The nanobody covered a helical face of a DUF1844 domain-containing protein from Desulfobacteraceae, along with an adjoining loop. The helices offered small polar side chains among hydrophobic ones, while the loop carried a methionine, a proline and several acidic residues. All structures and effects on binding described here came from a structure prediction model, and none was measured in the laboratory.

Target sequence: MSEGKGFTMKNGQGPSGKGKKMPTVDFSTFILSLYSSALVQLGEMEDPTTGQKGKNLDLGRQTIDMIVMLEEKTRGNLDNDEANLIKSLVHEVRLAFVRAKG

Starting nanobody: EVQLQASGGGLVQAGGSLRLSCAASRSVVSNYIIGWYRQAPGKQRELVASITSRDLKIYPDSVKGRFAISRDNAENTVYLQMNSLKPEDTAVYYCNTIYAFPNSFWGQGTQVTVSS

Predicted starting complex, target first:
């Protein structure tokens, strides 16, 4: 795990310590993790930590809106791989929402 | 909780190939987004391949065309086929589910060493 910039949320919860810096977030991992969360919230993917499946379309919509907002706010500031990834994930998450609505 | 174990690393000459395996502790790889990462000494961990639950496969330009990720649901395993290996590919390779920002449990990786 390397360093994360800007995504080491909140303070305090920090691990400790000394010297042991965990986890590092890069943009691609972050946006993939939001996409994965949206799929769980839309009922398309089970939660990897609990093994349970649920569906909350309102929360899923909120996560989709975050992904779309990030694509817009980061435009011009991403390398080619990152830009291609978030463009693909915006497309895929919108299709997932349509599938979840039925 | 899903745990993933990377294996299949080793020493290989430049130009060679190696296939890494990412085995899950229970039968869940068909539904998750899985990523392969690598970390060379002194460098940040970087994503080198991912596969979504709908088989969208993502690679950075540095490995595109040389690495291929695949999923075998019957074996509950994700593979990373690495071809045309270069010394710059030398690193510890890790696999993980991509979920739950900011924390991911990383497990132990598998060392790949590419000699000239």
């Amino acid at each position: 795990m390397s360093e994360g910039k800007g995504f080491t949320m909140k303070n305090g919860q920090g691990p400790s310590g000394k010297g042991k810096k965990m986890p590092t977030v890069d943009f691609s991992t972050f946006i993939l993790s939001l996409y994965s969360s949206a799929l769980v919230q839309l009922g398309e993917m089970e939660d990897p930590t609990t093994g349970q499946k649920g569906k909350n379309l309102d929360l899923g919509r909120q996560t989709i809106d975050m992904i779309v907002m990030l694509e817009e706010k980061t435009r011009g500031n991403l390398d080619n791989d990152e830009a291609n990834l978030i463009k693909s994930l915006v497309h895929e998450v919108r299709l997932a929402f349509v599938r979840a609505k039925g | 909780e899903v745990q993933l174990q990377a294996s299949g690393g080793g020493l290989v000459q430049a130009g060679g190939s190696l296939r890494l395996s990412c085995a899950a502790s229970r039968s869940v790889v068909s539904n998750y987004i899985i990523g392969w990462y690598r970390q060379a000494p002194g460098k940040q961990r970087e994503l080198v391949a991912s596969i979504t639950s709908r088989d969208l496969k993502i690679y950075p330009d540095s490995v595109k065309g040389r690495f291929a990720i695949s999923r075998d649901n019957a074996e509950n395993t994700v593979y990373l086929q690495m071809n045309s290996l270069k010394p710059e590919d030398t690193a510890v390779y890790y696999c993980n589910t991509i979920y739950a920002f900011p924390n991911s449990f990383w497990g132990q990786g598998t060392q790949v060493t590419v000699s000239s």

Residues are numbered sequentially along each chain, without an antibody numbering scheme. Each mutant was built on the baseline, the best design up to that point, and compared with it.

The first mutant, isoleucine 33 to valine in CDR1, had about the same predicted affinity as the baseline. The isoleucine had rested against target Tyr35 and Ser36, and the valine, one carbon shorter, reached only Tyr35. Binder Asn31 lost its hold on the acidic loop, while binder Gln39 and Pro102 found target Lys20 and Met22, so losses and gains may have cancelled. The mutation was not kept.

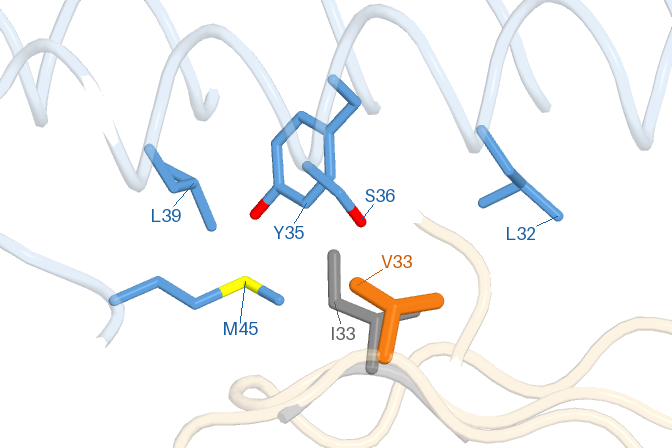
Isoleucine 33 to valine near target Tyr35 and Ser36, with the old side chain gray, the new one orange and target residues blue. Each close-up shows one of several predicted models, with close polar atoms joined by dashes; the discussion ignores those that don't recur across predictions.

Our model estimated that alanine 100 to leucine with phenylalanine 101 to leucine, both in CDR3, left binding essentially unchanged. Leu100 only grazed target Ser37, as the alanine had. Leu101 exchanged the ring's contact with target Val25 for packing against Thr29 and Ser33, apparently an even trade. Binder Asn31 again let go of the loop, and the baseline stood.

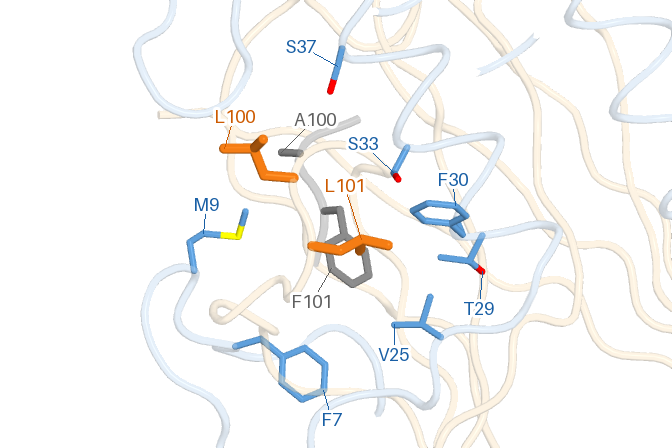
Alanine 100 and phenylalanine 101 to leucine, with target Val25, Thr29, Ser33 and Ser37.

With isoleucine 33 to threonine and tyrosine 99 to phenylalanine, predicted binding went down. Thr33 replaced packing on target Tyr35 and Ser36 with a hydrogen bond to Ser36. In CDR3, Phe99 kept most of the tyrosine's broad footprint but, lacking the hydroxyl, lost the hydrogen bond to target Asp47 and the contact with Thr49. Either mutation could have been responsible, and both were dropped.

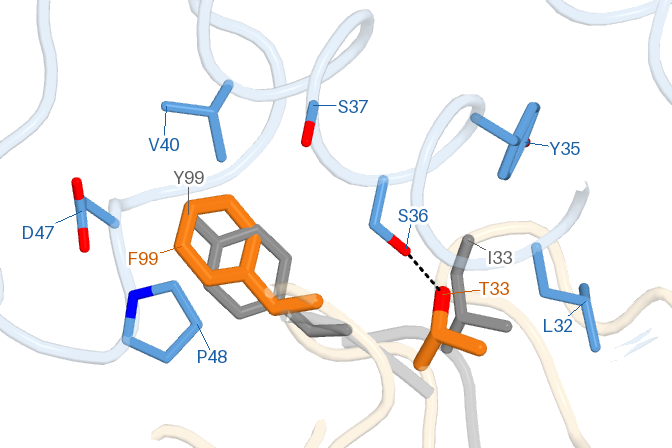
Isoleucine 33 to threonine and tyrosine 99 to phenylalanine, with target Tyr35, Ser36, Val40, Asp47 and Pro48.

According to the prediction, the isoleucine 58 to valine mutant bound better than the baseline. This CDR2 position lay against target Leu85 both before and after. The shifts elsewhere, at binder Asn31, Gln39 and Pro102, matched those of the first mutant, so the contacts did not explain the gain. The smaller side chain may simply have fitted more easily. Val58 was carried forward.

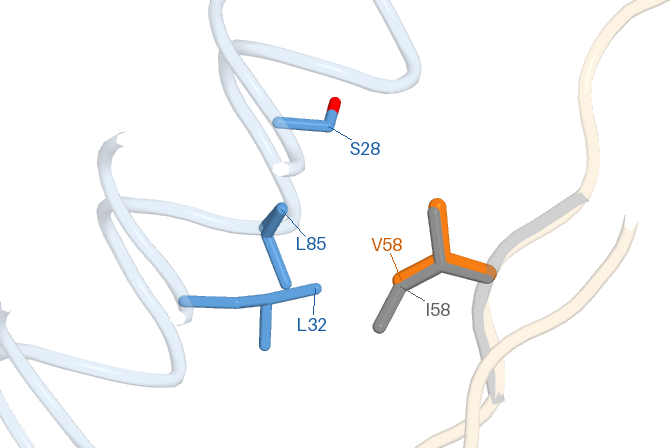
Isoleucine 58 to valine near target Leu32 and Leu85, with the old binder superimposed on the new pose.

With serine 104 to aspartate in place, the binder was expected to hold the target about as well as before. Neither side chain made a lasting contact from this part of CDR3, so the added charge presumably faced solvent. Ser104 stayed.

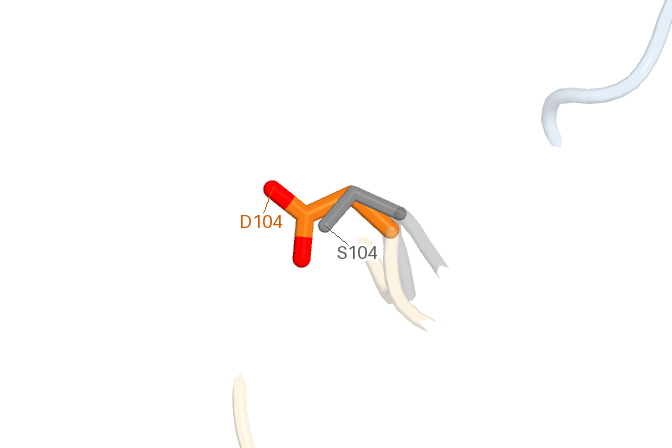
Serine 104 to aspartate, with no target residue near enough to be drawn.

By the model's reckoning, serine 53 to isoleucine made a stronger binder than the baseline. The CDR2 serine had made no stable contact, whereas the isoleucine settled against target Leu39 and Met45, and covering this hydrophobic pair probably accounted for the gain. Binder Ile33 also reached Met45, and Asn31 hydrogen-bonded to target Glu46. The improvement came despite the loss of salt bridges from binder Arg26 to Glu46 and from binder Arg54 to target Glu92. Ile53 joined the baseline.

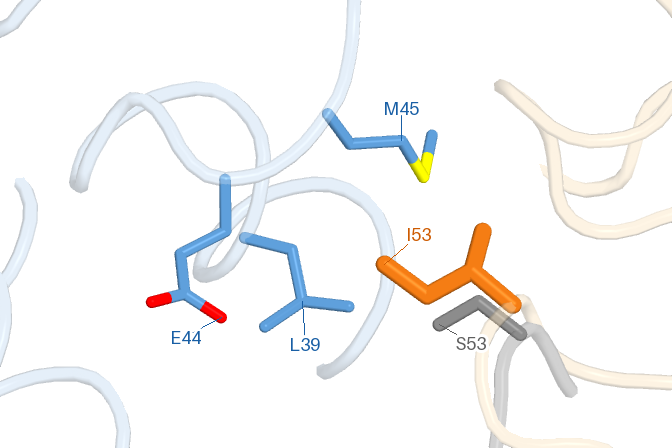
Serine 53 to isoleucine, with target Leu39, Glu44 and Met45.

Asparagine 31 to valine with isoleucine 33 to valine gave a large loss of predicted affinity. Val31 still touched target Glu46 but put a nonpolar side chain by the acid and made no hydrogen bond. Val33 kept target Tyr35 and lost Ser36 and Met45. Its earlier neutrality cast suspicion on Val31, although Ile33 had since acquired the Met45 contact and may have come to matter more. Both mutations were discarded.

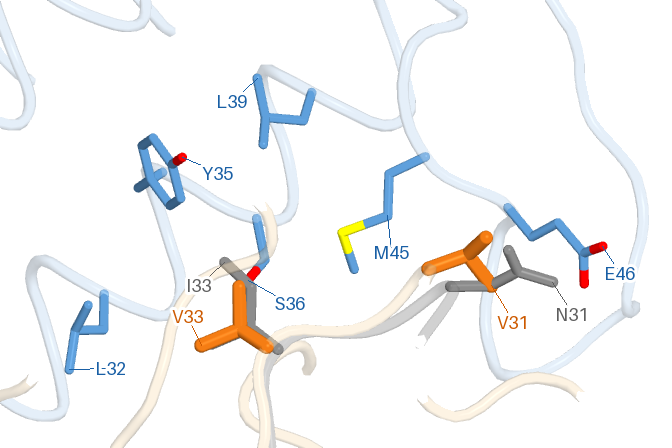
Asparagine 31 and isoleucine 33 to valine, with target Tyr35, Ser36, Met45 and Glu46.

Our model estimated that isoleucine 53 to glutamine with isoleucine 98 to methionine diminished binding. The polar Gln53 left target Leu39 and Met45 and hydrogen-bonded to Tyr35 instead. In CDR3, Met98 retained the backbone hydrogen bond to target Ser36 and the packing on Leu32, but exchanged Ser33 for Thr29. Uncovering the hydrophobic pair was a likely cost, though the two mutations were not separated. Neither was kept.

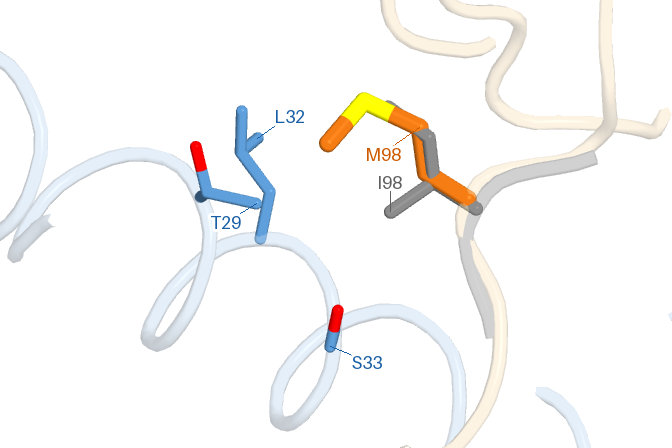
Isoleucine 98 to methionine, with target Thr29, Leu32 and Ser33.

With tyrosine 32 to aspartate, predicted binding fell sharply, and the model could no longer place the binder with confidence. The CDR1 tyrosine had lain against target Glu46 and Pro48 and hydrogen-bonded to Glu46. Aspartate removed the ring and would have brought a negative charge to an already acidic loop, both plausible reasons for the fall. Tyr32 stayed.

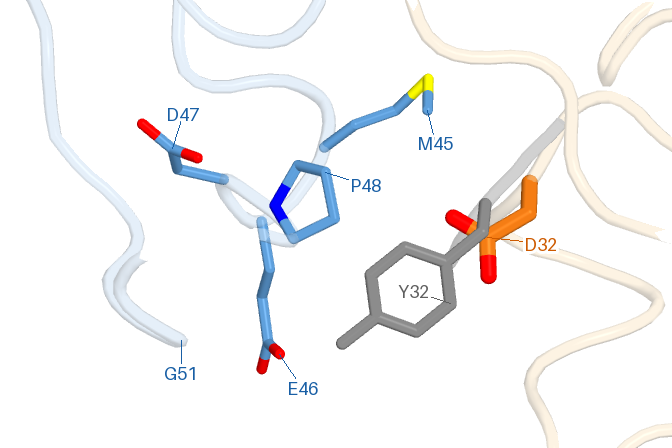
Tyrosine 32 to aspartate, with target Glu46, Asp47 and Pro48.

According to the prediction, the mutant combining tyrosine 32 to lysine and arginine 54 to leucine bound far worse than the baseline. It too lacked a reliable pose. Lysine suited the loop's charge but had no flat face for target Pro48. Leucine could not form the salt bridge that Arg54, in CDR2, had made with target Glu44, although it removed a positive charge near target Arg99. The cost could not be apportioned, and both were dropped.

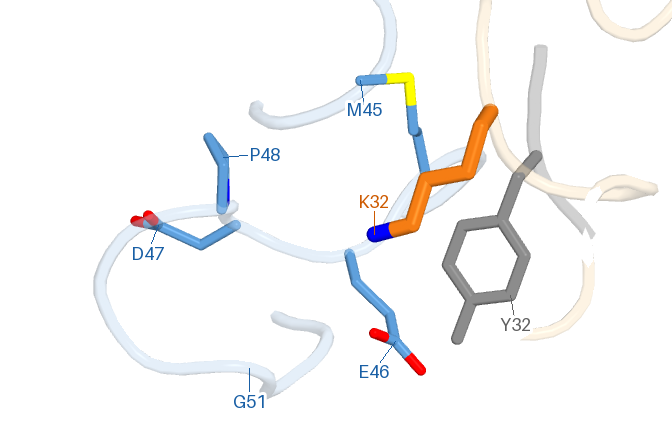
Tyrosine 32 to lysine, with target Glu46, Asp47 and Pro48.

With threonine 52 to serine and threonine 97 to asparagine in place, the binder was expected to hold the target less well. Thr52 in CDR2 had packed against target Tyr35, and Thr97 in CDR3 against Pro48, but their replacements only brushed these rings. Each lacked threonine's methyl group, which may have provided the close fit. Binder Val2 also lost its grip on Pro48. Both threonines stayed.

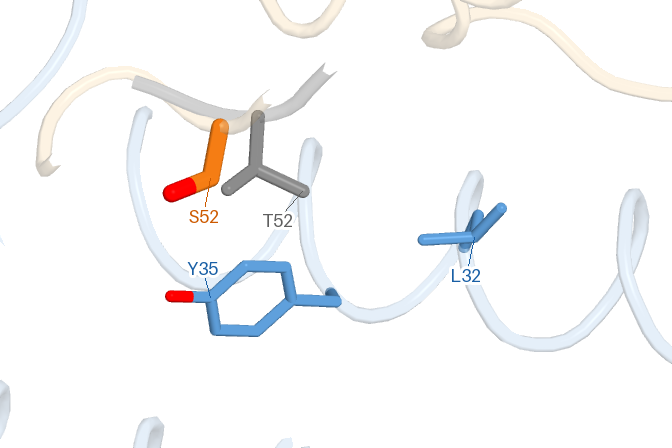
Threonine 52 to serine, with target Leu32 and Tyr35.

By the model's reckoning, the proline 102 to alanine mutant was about as good a binder as the baseline. In the baseline this CDR3 proline had no consistent partner, and the alanine came only into slight contact with target Met22. Binder Ile98 lost its contact with target Ser33 at no evident cost. Pro102 was retained.

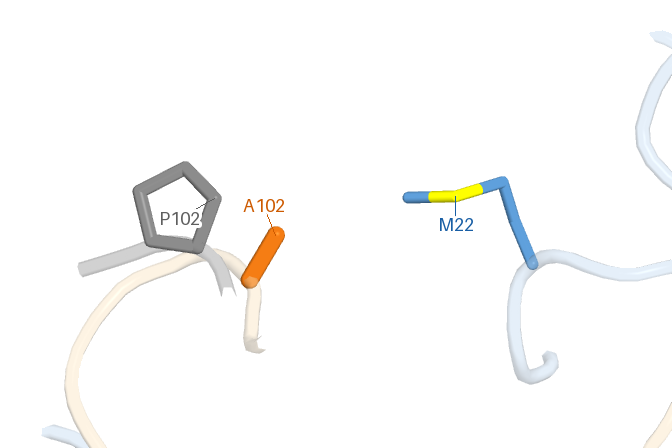
Proline 102 to alanine, with target Met22.

Tyrosine 32 to isoleucine gave a loss of predicted affinity. The isoleucine still met target Pro48 but neither packed against Glu46 nor hydrogen-bonded to it. Binder Asn31 lost its own bond to Glu46, and binder Thr97 came away from Pro48. Hydrophobic bulk alone therefore seemed insufficient at this position, and the mutation was dropped.

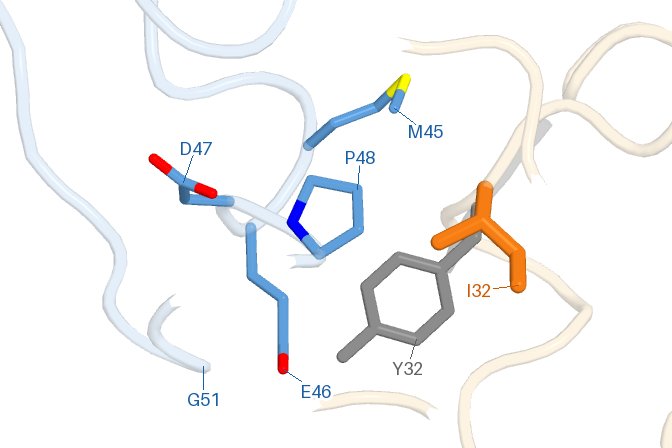
Tyrosine 32 to isoleucine, with target Glu46 and Pro48.

Our model estimated that asparagine 31 to serine with alanine 100 to phenylalanine boosted binding. Ser31 stayed against target Glu46 and now formed a backbone-to-backbone hydrogen bond with it, perhaps because the smaller residue let the loops approach. Phe100 reached the hydrophobic target Leu34 from a position that had had no regular contact, and binder Gln44 in the framework picked up target Pro23. Neither mutation was tried alone, so the gain belonged to the pair, and both entered the baseline.

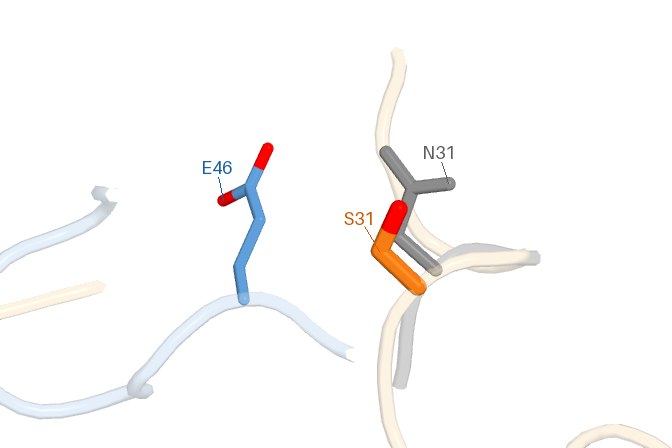
Asparagine 31 to serine, with target Glu46.

With isoleucine 53 to phenylalanine and threonine 97 to glycine, predicted binding dropped steeply. Phe53 kept target Leu39 but missed Met45, and Gly97 had no side chain to lay against target Pro48. Binder Glu1 and Val2 also lost their backbone hydrogen bonds to target Thr49 and Pro48. Together these changes suggested a loosened grip on both ends of the acidic loop. Neither mutation was kept.

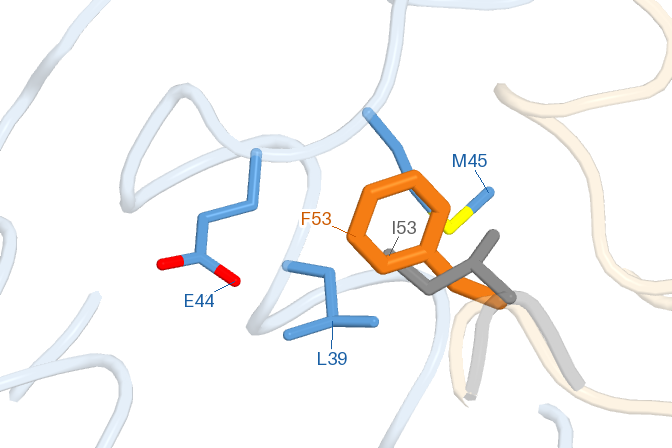
Isoleucine 53 to phenylalanine, with target Leu39, Glu44 and Met45.

According to the prediction, the tyrosine 32 to histidine mutant bound much like the baseline. Histidine made no hydrogen bond to target Glu46, yet its ring still packed against both Glu46 and Pro48. Set beside aspartate, lysine and isoleucine, this implied that a flat ring spanning both residues mattered more than the hydroxyl. With nothing gained, Tyr32 remained.

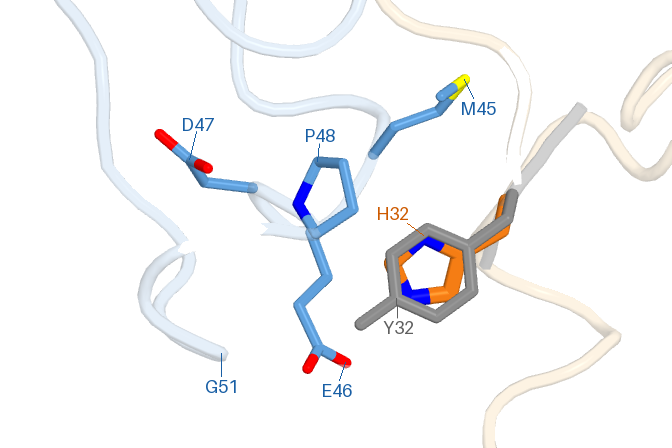
Tyrosine 32 to histidine, with target Glu46 and Pro48.

With valine 28 to glutamate in place, the binder was expected to hold the target about equally well. The CDR1 valine had only skimmed target Glu46, and the glutamate made no persistent contact, so it presumably stayed clear of the like charge. The baseline was unchanged.

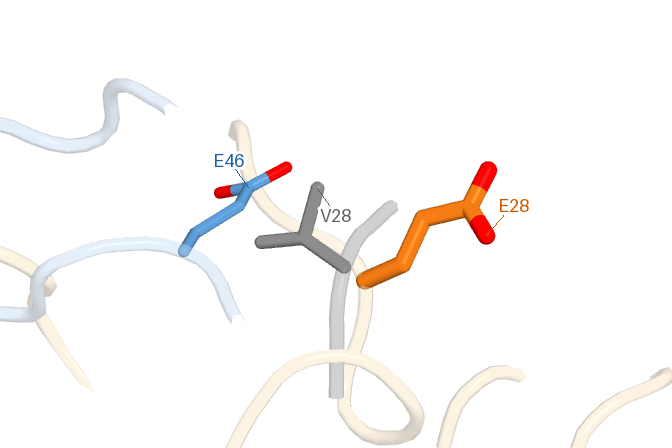
Valine 28 to glutamate, with target Glu46.

By the model's reckoning, isoleucine 53 to leucine with phenylalanine 100 to tyrosine made a weaker binder than the baseline. Leu53 held target Met45 but lost Leu39, while Tyr100 packed on target Leu34 as the phenylalanine had. The lost contact pointed to position 53, where isoleucine's branching may have let it span both partners, but a cost from the new hydroxyl could not be excluded. Both were dropped.

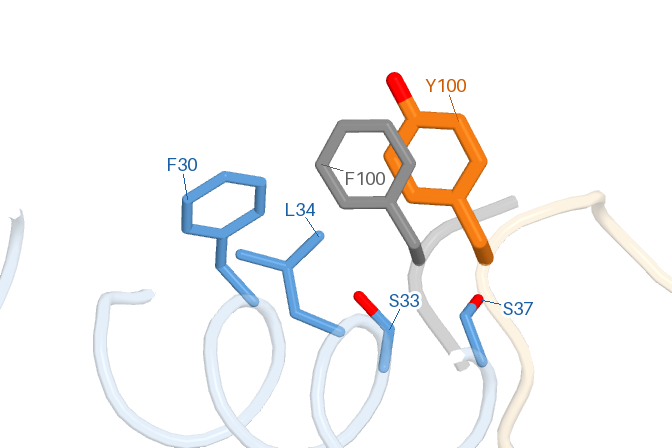
Phenylalanine 100 to tyrosine, with target Phe30, Ser33, Leu34 and Ser37.

The best design overall carried Ser31, Ile53, Val58 and Phe100. It was predicted to bind far better than the starting nanobody, and its interface was modelled with confidence.

Final nanobody: EVQLQASGGGLVQAGGSLRLSCAASRSVVSSYIIGWYRQAPGKQRELVASITIRDLKVYPDSVKGRFAISRDNAENTVYLQMNSLKPEDTAVYYCNTIYFFPNSFWGQGTQVTVSS

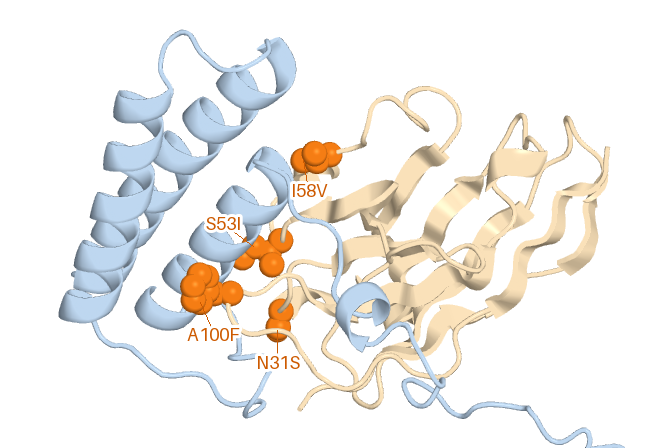
The final complex, with the target pale blue, the binder pale orange and the side chains that differ from the start as orange spheres.

Overall, the predictions favored close packing against the target's acidic loop and the hydrophobic residues beside it. The clearest single-mutation evidence supported a ring at binder position 32, tyrosine or histidine, across target Glu46 and Pro48; isoleucine at 53, bridging target Leu39 and Met45; and valine at 58, against target Leu85. Serine at 31, by target Glu46, and phenylalanine at 100, on target Leu34, were favored as a pair.

Evidence from double mutants favored keeping binder Ile33 and Thr52 against target Tyr35, Thr97 against Pro48, Ile98 against Leu32 and Ser33, Tyr99 hydrogen-bonded to Asp47, and Arg54 paired with Glu44. Binder positions 28, 102 and 104 tolerated the mutations tried but offered no gain. The predictions argued against charged or aliphatic residues at 32 and, less directly, against valine at 31, a residue at 53 that missed either hydrophobic partner, and replacements for the two threonines that no longer packed against the target's rings.